Q: The target is a Rap1a immunity protein domain-containing protein from Betaproteobacteria, with both chains numbered sequentially.

Target sequence: MRRLILALALLTSGVAVAADSSTFQLRNADDLVVACSVPQDHALYANATGFCHGLLVGAYSYYNATVSAENRFICTPTPVPTRAKVMNEFVAWAKSRPQYMNDPPLDALFRYLAETYPCRK

Starting nanobody: QVQLVETGGGLVQPGGSLKLSCAASGSRFGFAKTGWYRQAPGKQRELVATMVYDRLIKSEDSVKGRFTISRDNAKNTVYLQMNSLKPEDTAVYYCNAFRPLPPPEDYWGQGTQVTVSS

The predicted pose of the binder on its target:
Amino acid sequence: MRRLILALALLTSGVAVAADSSTFQLRNADDLVVACSVPQDHALYANATGFCHGLLVGAYSYYNATVSAENRFICTPTPVPTRAKVMNEFVAWAKSRPQYMNDPPLDALFRYLAETYPCRK
Amino acid sequence: QVQLVETGGGLVQPGGSLKLSCAASGSRFGFAKTGWYRQAPGKQRELVATMVYDRLIKSEDSVKGRFTISRDNAKNTVYLQMNSLKPEDTAVYYCNAFRPLPPPEDYWGQGTQVTVSS
Repeated sequence: MRRLILALALLTSGVAVAADSSTFQLRNADDLVVACSVPQDHALYANATGFCHGLLVGAYSYYNATVSAENRFICTPTPVPTRAKVMNEFVAWAKSRPQYMNDPPLDALFRYLAETYPCRK
Repeated sequence: QVQLVETGGGLVQPGGSLKLSCAASGSRFGFAKTGWYRQAPGKQRELVATMVYDRLIKSEDSVKGRFTISRDNAKNTVYLQMNSLKPEDTAVYYCNAFRPLPPPEDYWGQGTQVTVSS
């Protein structure tokens, strides 16, 4: 008697990070996570990484220039972390928090920064 | 355009309790920093309590243990639970909400009167 063993192929999907031109419109925080997690072998890797790190620098520079001392809630640690460290950890942080992925991108980013780099006192 | 609306003020006897609410109307939410301030007659406005996202940052020493700030992100509302009220708590209470997004947005409510007297 031949028993047909159906081998159930477990599809181990590594989450395919599909960045395209609409991703860089940053409609929500999920687009930012996608842009910041494009794998190194992806055709858009350099563009997406540059965009991701540039967004961090631009947003934080504007925050520093425009937010009064009384309204500050993110404080840069010493030594200053690299852009790559900050954004890689933001991506990891975001993956366990789907409730923020429909928020505006900078709302999610600043929530992460406030949790990770709070001002003492 | 975002508007903050405070409710829950009123007249209360010493030792009583009130719960203030601050609801944000308008299109977008996700305030980073929220707080309650108060201004008594003839005095400058002073901080009562502040949160950054869901974390308490600061509470004025004279209200510690009596007042509790909290927020409900789903309702886009900030609360101030006020217990063991004293005559010196009599003031107009203002809600404040801040977003650091370009441009930074700093909103204030119109205030709600709290009067503590016999």

A: All structures and effects on binding here are computed, not measured.

Q: The first trial changes the nanobody's CDR2, with V to T at position 52 and D to G at position 54. What happens?

A: The modelled interface deteriorates, so the starting design remains the incumbent. Threonine rests against the target's F73 as valine does, but glycine cannot keep D54's salt bridge to target R111. That lost charge pair may contribute, though the mutations are not separated.

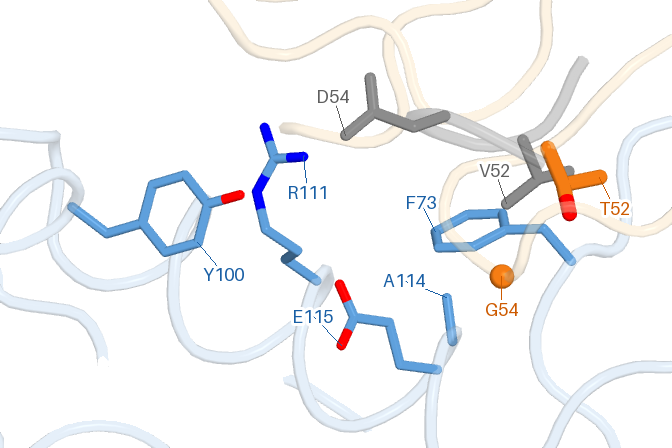
V to T at position 52 and D to G at position 54 near target F73 and R111, with old side chains gray, new ones orange and target residues blue. Throughout, dashed lines are the polar contacts of just the one model drawn; the text follows the consensus of the predictions, so the two can differ.

Q: What about Y to R at position 53 in CDR2, with P to R at position 100 in CDR3?

A: Computed binding drops sharply, and no reliable pose emerges. In the incumbent, Y53 lies against target F73, F110, R111 and A114, while P100 meets Y63, F73 and F110. This largely nonpolar surface probably accommodates two added positive charges poorly.

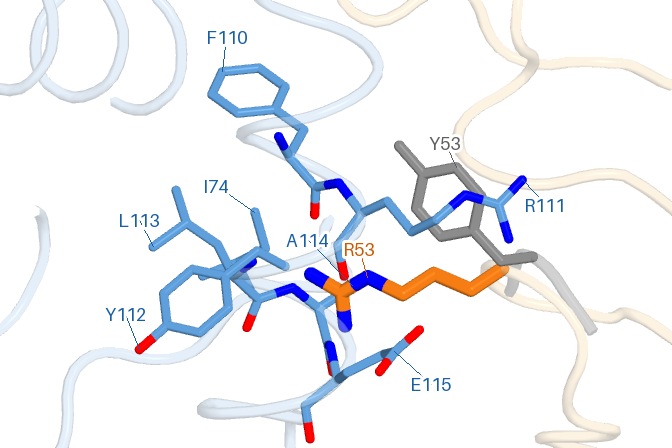
Y to R at position 53, overlaid on the incumbent's pose near target F110, R111 and A114.

Q: Suppose the replacements are uncharged: Y to Q at position 53, R to M at position 55 and P to M at position 100?

A: The nanobody is far less likely to bind, by the model, and its placement is uncertain. R55 only grazes the target, so exchanging the rings at 53 and 100 for flexible chains seems the likelier cause.

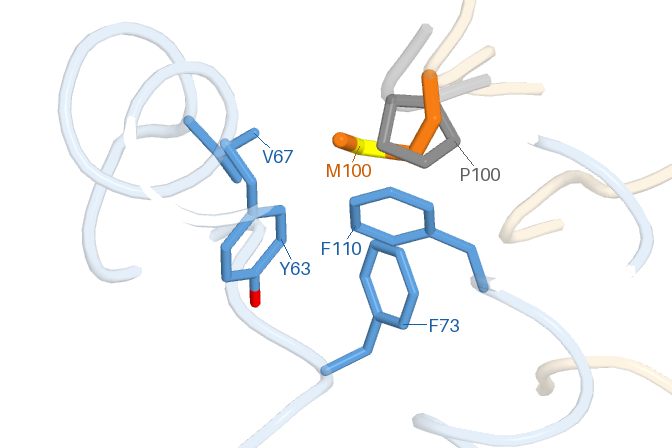
P to M at position 100, with target Y63, F73 and F110.

Q: And Y to G at position 53, with R to Q at position 99 in CDR3?

A: This is expected to hurt badly, and again there is no dependable pose. R99 hardly reaches target D107, whereas glycine removes Y53's whole side chain. The loss of that broad aromatic contact is the more plausible explanation.

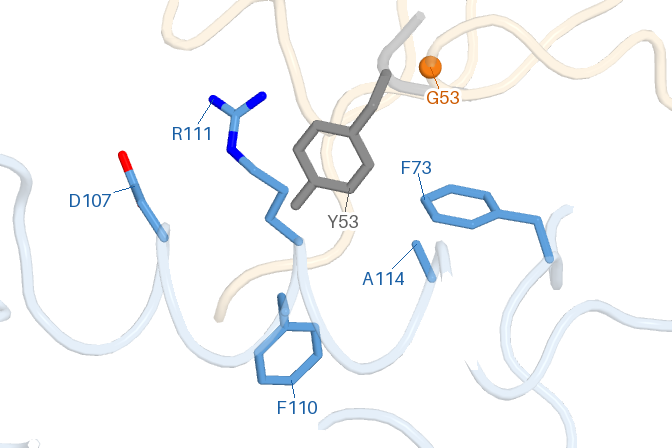
Y to G at position 53, with target F73, F110, R111 and A114.

Q: How does K to Y at position 33 in CDR1 fare alongside R to L at position 99?

A: The pair is predicted to weaken binding greatly, leaving the pose unresolved. The incumbent's K33 hydrogen-bonds to the backbone of target E70 and leans on N71. A stiff ring may be unable to reproduce lysine's reach, although position 99 could share the blame.

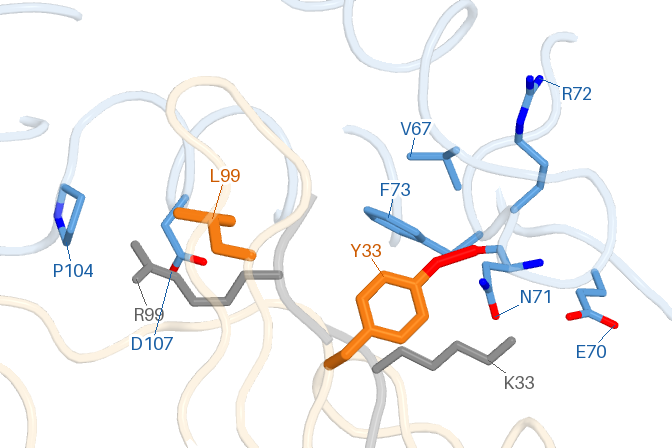
K to Y at position 33 and R to L at position 99, with target E70, N71 and D107.

Q: Within CDR3, what comes of R to G at position 99, P to L at position 100 and P to Y at position 104?

A: Computed binding goes down. Glycine makes no lasting contact, leucine keeps target F73 and F110 but loses Y63, and tyrosine meets Y62 and T66 as proline does. Adding glycine while removing two prolines may make the loop too flexible.

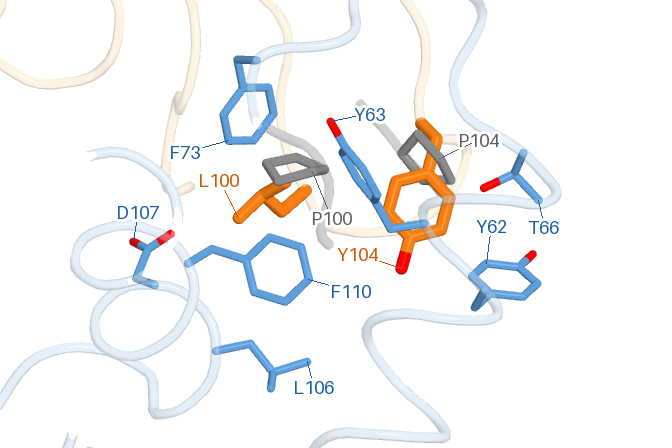
P to L at position 100 and P to Y at position 104, with target Y62, T66, F73 and F110.

Q: In CDR1, what about F to Y at position 29 and K to P at position 33?

A: The modelled interface deteriorates severely, with no trustworthy pose. F29 only brushes target D107, so it has little contact to lose. Proline, however, cannot supply K33's hydrogen bond to target E70 and may distort the backbone.

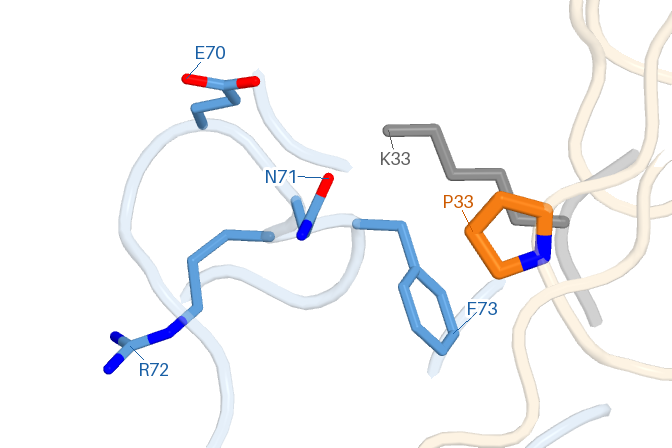
K to P at position 33, with target E70, N71 and F73.

Q: What does R to A at position 55 do with P to T at position 104?

A: Computed binding is about unchanged, and the incumbent stays. Alanine gives up only marginal contacts. Threonine replaces proline's packing on target Y62 and T66 with hydrogen bonds to both, while the nanobody's F98 loses touch with F73. Both mutated positions appear tolerant.

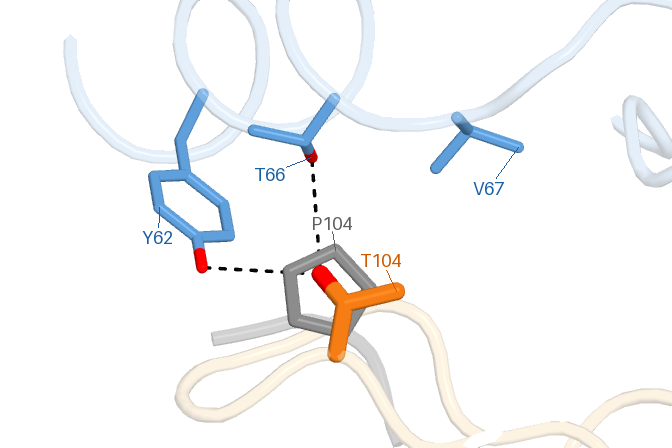
P to T at position 104, with target Y62 and T66.

Q: What follows from G to S at position 30, V to N at position 52 and P to G at position 102?

A: Together they are expected to hurt. Serine settles against target D107, and asparagine adds a hydrogen bond to F73's backbone. But glycine loses most of proline's contact with target Y62, and the nanobody's D54 comes near the similarly charged E115, which may outweigh those gains.

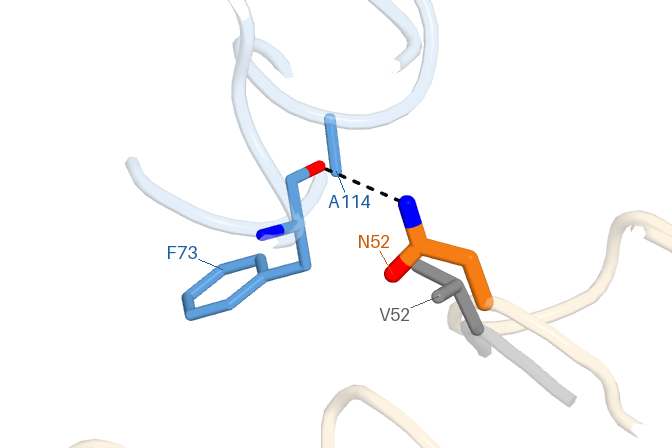
V to N at position 52, with target F73 and A114.

Q: And F to N at position 29 with A to S at position 32, both in CDR1?

A: Binding becomes much less likely, by the model, with no convincing pose. A32 rests on target F73, whose ring may suit a hydroxyl poorly. F29 has little target contact but could support the loop's shape, so the cause stays open.

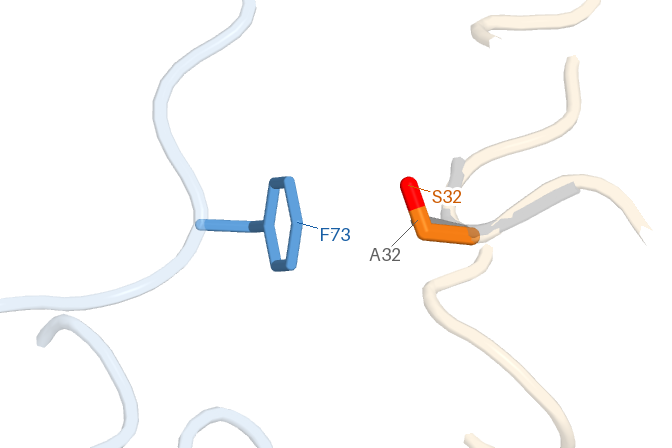
A to S at position 32, overlaid on the incumbent's pose beside target F73.

Q: What about G to D at position 30, D to S at position 54 and R to P at position 55?

A: The modelled interface is no better or worse, so the incumbent stands. Aspartate sits near target D107, a like charge, and proline stays clear of the target. Position 54 trades its salt bridge with target R111 for a backbone hydrogen bond, so that charge pair seems replaceable.

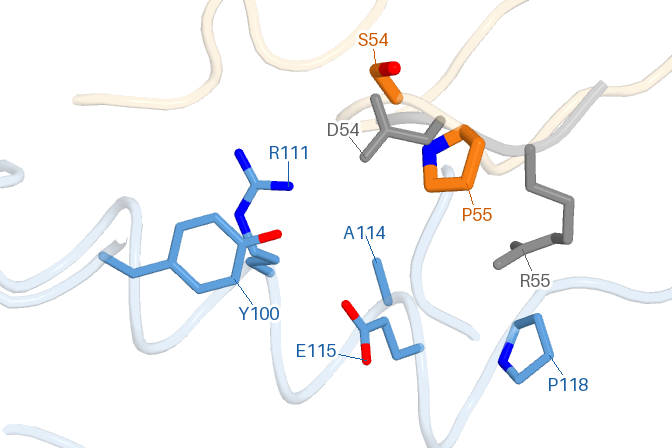
D to S at position 54 and R to P at position 55, with target R111, A114 and E115.

Q: How does F to Y at position 29 do with G to S at position 30?

A: This is predicted to strengthen binding, and it becomes the incumbent. Both old residues merely skim target D107. Now Y29 lies against target P104 and D107, while S30 hydrogen-bonds to D107 through both backbone and side chain, a natural match for a carboxylate. Each mutation also appears in an earlier losing trial, so its companions evidently matter.

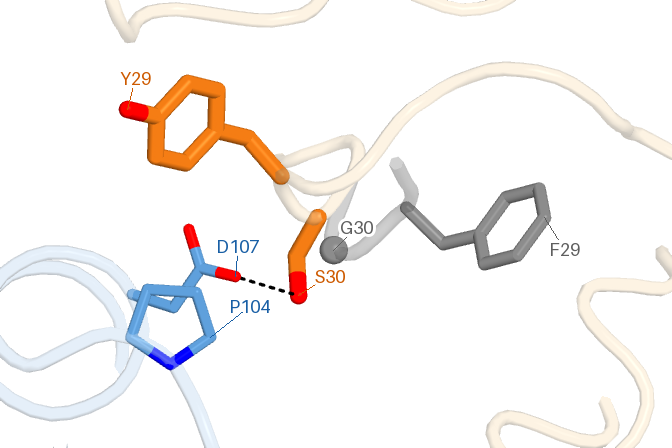
F to Y at position 29 and G to S at position 30 near target P104 and D107, with the old nanobody overlaid on the new pose.

Q: From there, what about R to K at position 28, Y to F at position 53 and P to I at position 102?

A: Computed binding falls. Lysine loses arginine's faint contacts, and isoleucine keeps proline's contact with target Y62. Phenylalanine retains target F110, R111 and A114 but loses F73, and S30 lets go of D107. These conservative mutations apparently disturb the neighbouring loop too.

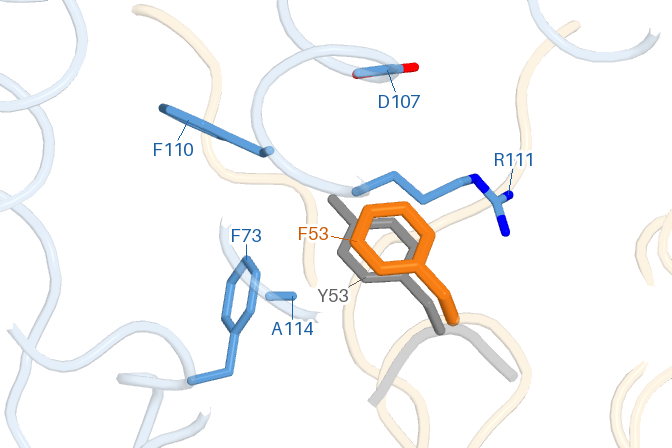
Y to F at position 53, with target F73, D107, F110 and R111.

Q: And S to E at position 30 with Y to I at position 53?

A: They are predicted to weaken binding. Glutamate abandons target D107 for a salt bridge with R111, which the nanobody's D54 loses. Isoleucine touches target R111, A114 and E115 but misses F73 and F110. New polar contacts, including one from the nanobody's R99 to D107, seem not to repay the losses.

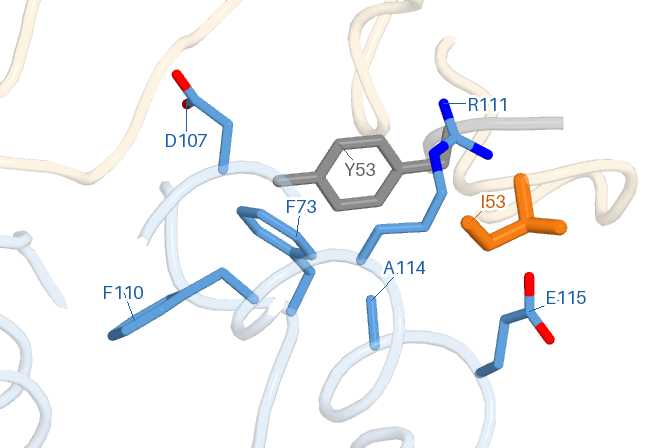
Y to I at position 53, with target F73, F110, R111 and A114.

Q: What happens with Y to W at position 29 and K to F at position 33?

A: Computed binding goes down steeply. Tryptophan keeps neither of tyrosine's contacts, target P104 and D107. Phenylalanine still touches target N71 and F73 but cannot hydrogen-bond to E70. The nanobody's A32 and Y53 also leave F73, suggesting that the bulkier rings unsettle the surrounding fit.

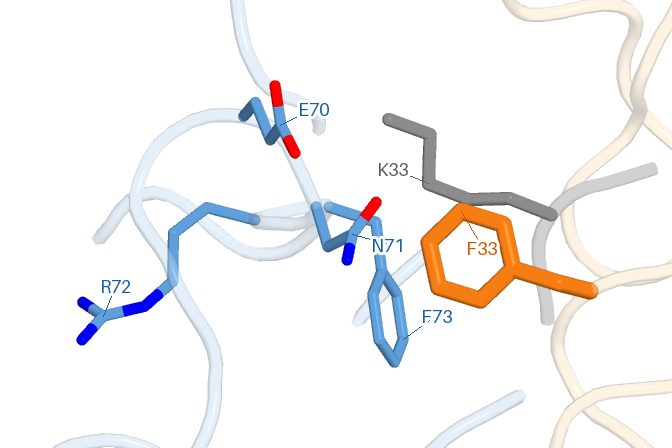
K to F at position 33, with target E70, N71 and F73.

Q: What about A to P at position 32, P to L at position 100 and D to N at position 106?

A: The modelled interface improves, and all three mutations enter the incumbent. P32 keeps alanine's contact with target F73, and N106 keeps aspartate's hydrogen bond to target N71. L100 extends beyond proline's partners, F73 and F110, to Y62 and Y63, and its backbone hydrogen-bonds to Y62. Leucine plausibly fills this aromatic patch better here, though it is not tested alone.

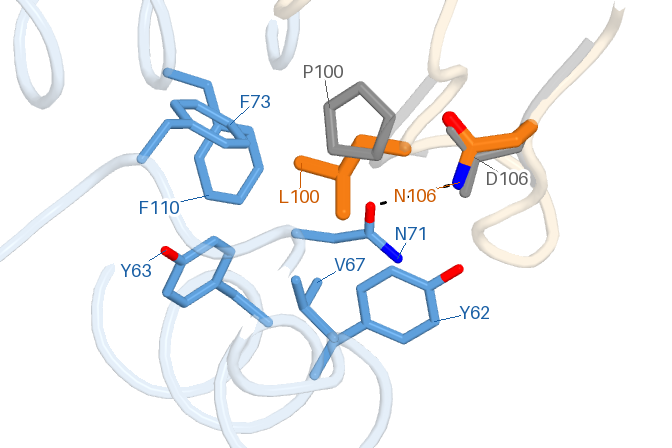
P to L at position 100 and D to N at position 106, with target Y62, Y63, N71, F73 and F110.

Q: And L to P at position 56 in CDR2, with P to S at position 103 in CDR3?

A: These are expected to help, and both are carried forward. Their own contacts do not explain it: position 56 stays off the target, and 103 only grazes Y62, before and after. The nanobody's F98 regains contact with target F73, perhaps through altered loop shape.

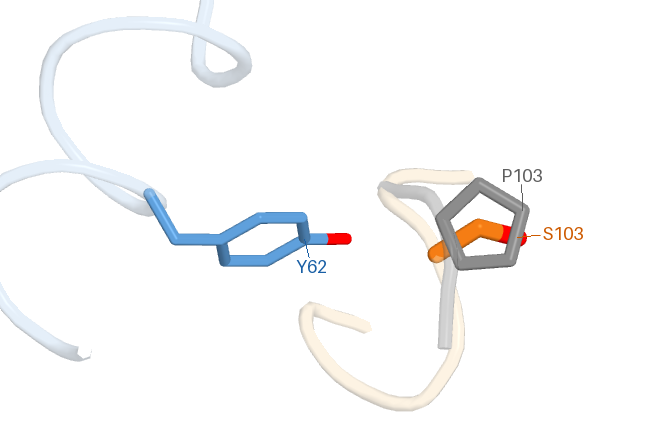
P to S at position 103, beside target Y62.

Q: What if Y to F at position 29 and L to P at position 100 restore the original residues?

A: The design is less likely to bind, by the model, so Y29 and L100 stay. Phenylalanine loses target D107 and nearly loses P104, while proline gives up Y62 and Y63. S30's backbone bond to D107 also disappears. This supports the two incumbent residues as a pair.

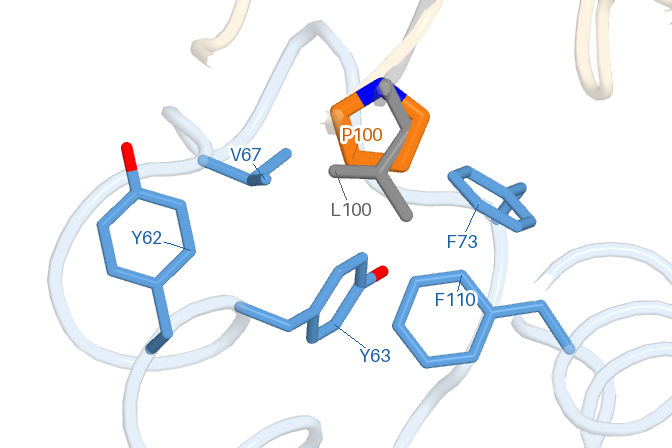
L to P at position 100, with target Y62, Y63, F73 and F110.

Q: What about S to F at position 30 with F to Q at position 98 in CDR3?

A: Computed binding holds roughly level, and the incumbent is kept. The pose shifts, with F30 spreading over target F73, D107, F110, R111 and A114 but lacking serine's side-chain hydrogen bond. Glutamine loses F98's contacts with target V67, N71 and F73. One aromatic contact may be compensating for another.

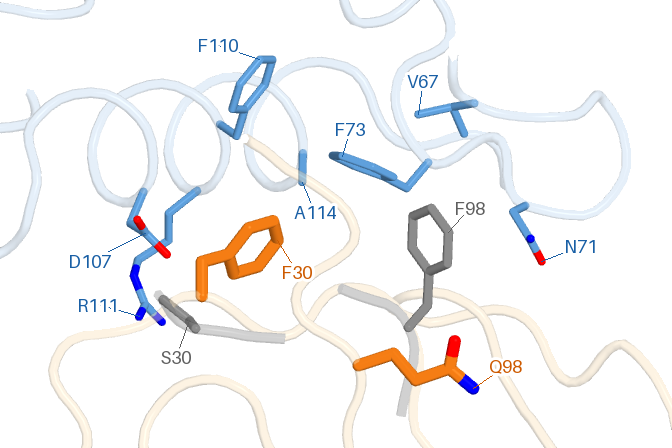
S to F at position 30 and F to Q at position 98, with target V67, N71, F73, D107 and F110.

Q: Which design is best overall?

A: It is the incumbent carrying Y29, S30, P32, P56, L100, S103 and N106. It has a confidently modelled interface and is predicted to bind far better than the start.

Final sequence: QVQLVETGGGLVQPGGSLKLSCAASGSRYSFPKTGWYRQAPGKQRELVATMVYDRPIKSEDSVKGRFTISRDNAKNTVYLQMNSLKPEDTAVYYCNAFRLLPSPENYWGQGTQVTVSS

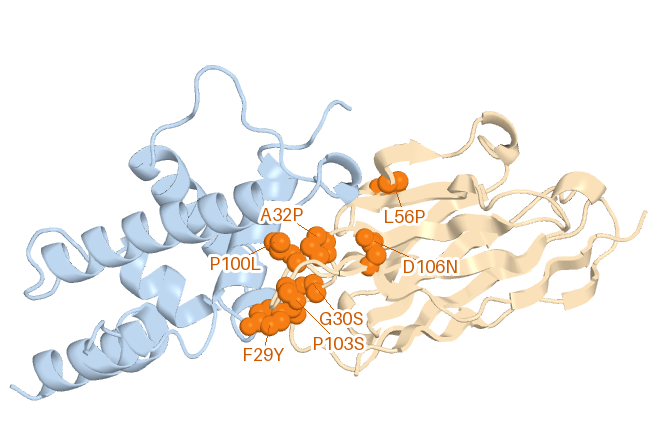
The final complex, with the target pale blue, the nanobody pale orange and side chains that differ from the start as orange spheres.

Q: What does this target want from a binder?

A: The predictions favor nonpolar coverage of the target's F73, F110, Y62 and Y63. The nanobody supplies it with tyrosine at 53, leucine at 100 and phenylalanine at 98, supported by compact P32 and V52 and by L101.

Around that patch, they favor well-placed polar partners: Y29 and S30 at target D107, K33 reaching the backbone of E70, and N106 at N71. D54 pairs with target R111, though serine is tolerated there in one combination. Positions 55 and 104 appear more forgiving.

They disfavor replacing Y53 or K33, putting arginine into the aromatic patch, and introducing glycine into CDR3. Every trial combines mutations, so these preferences are inferences that may depend on the surrounding residues.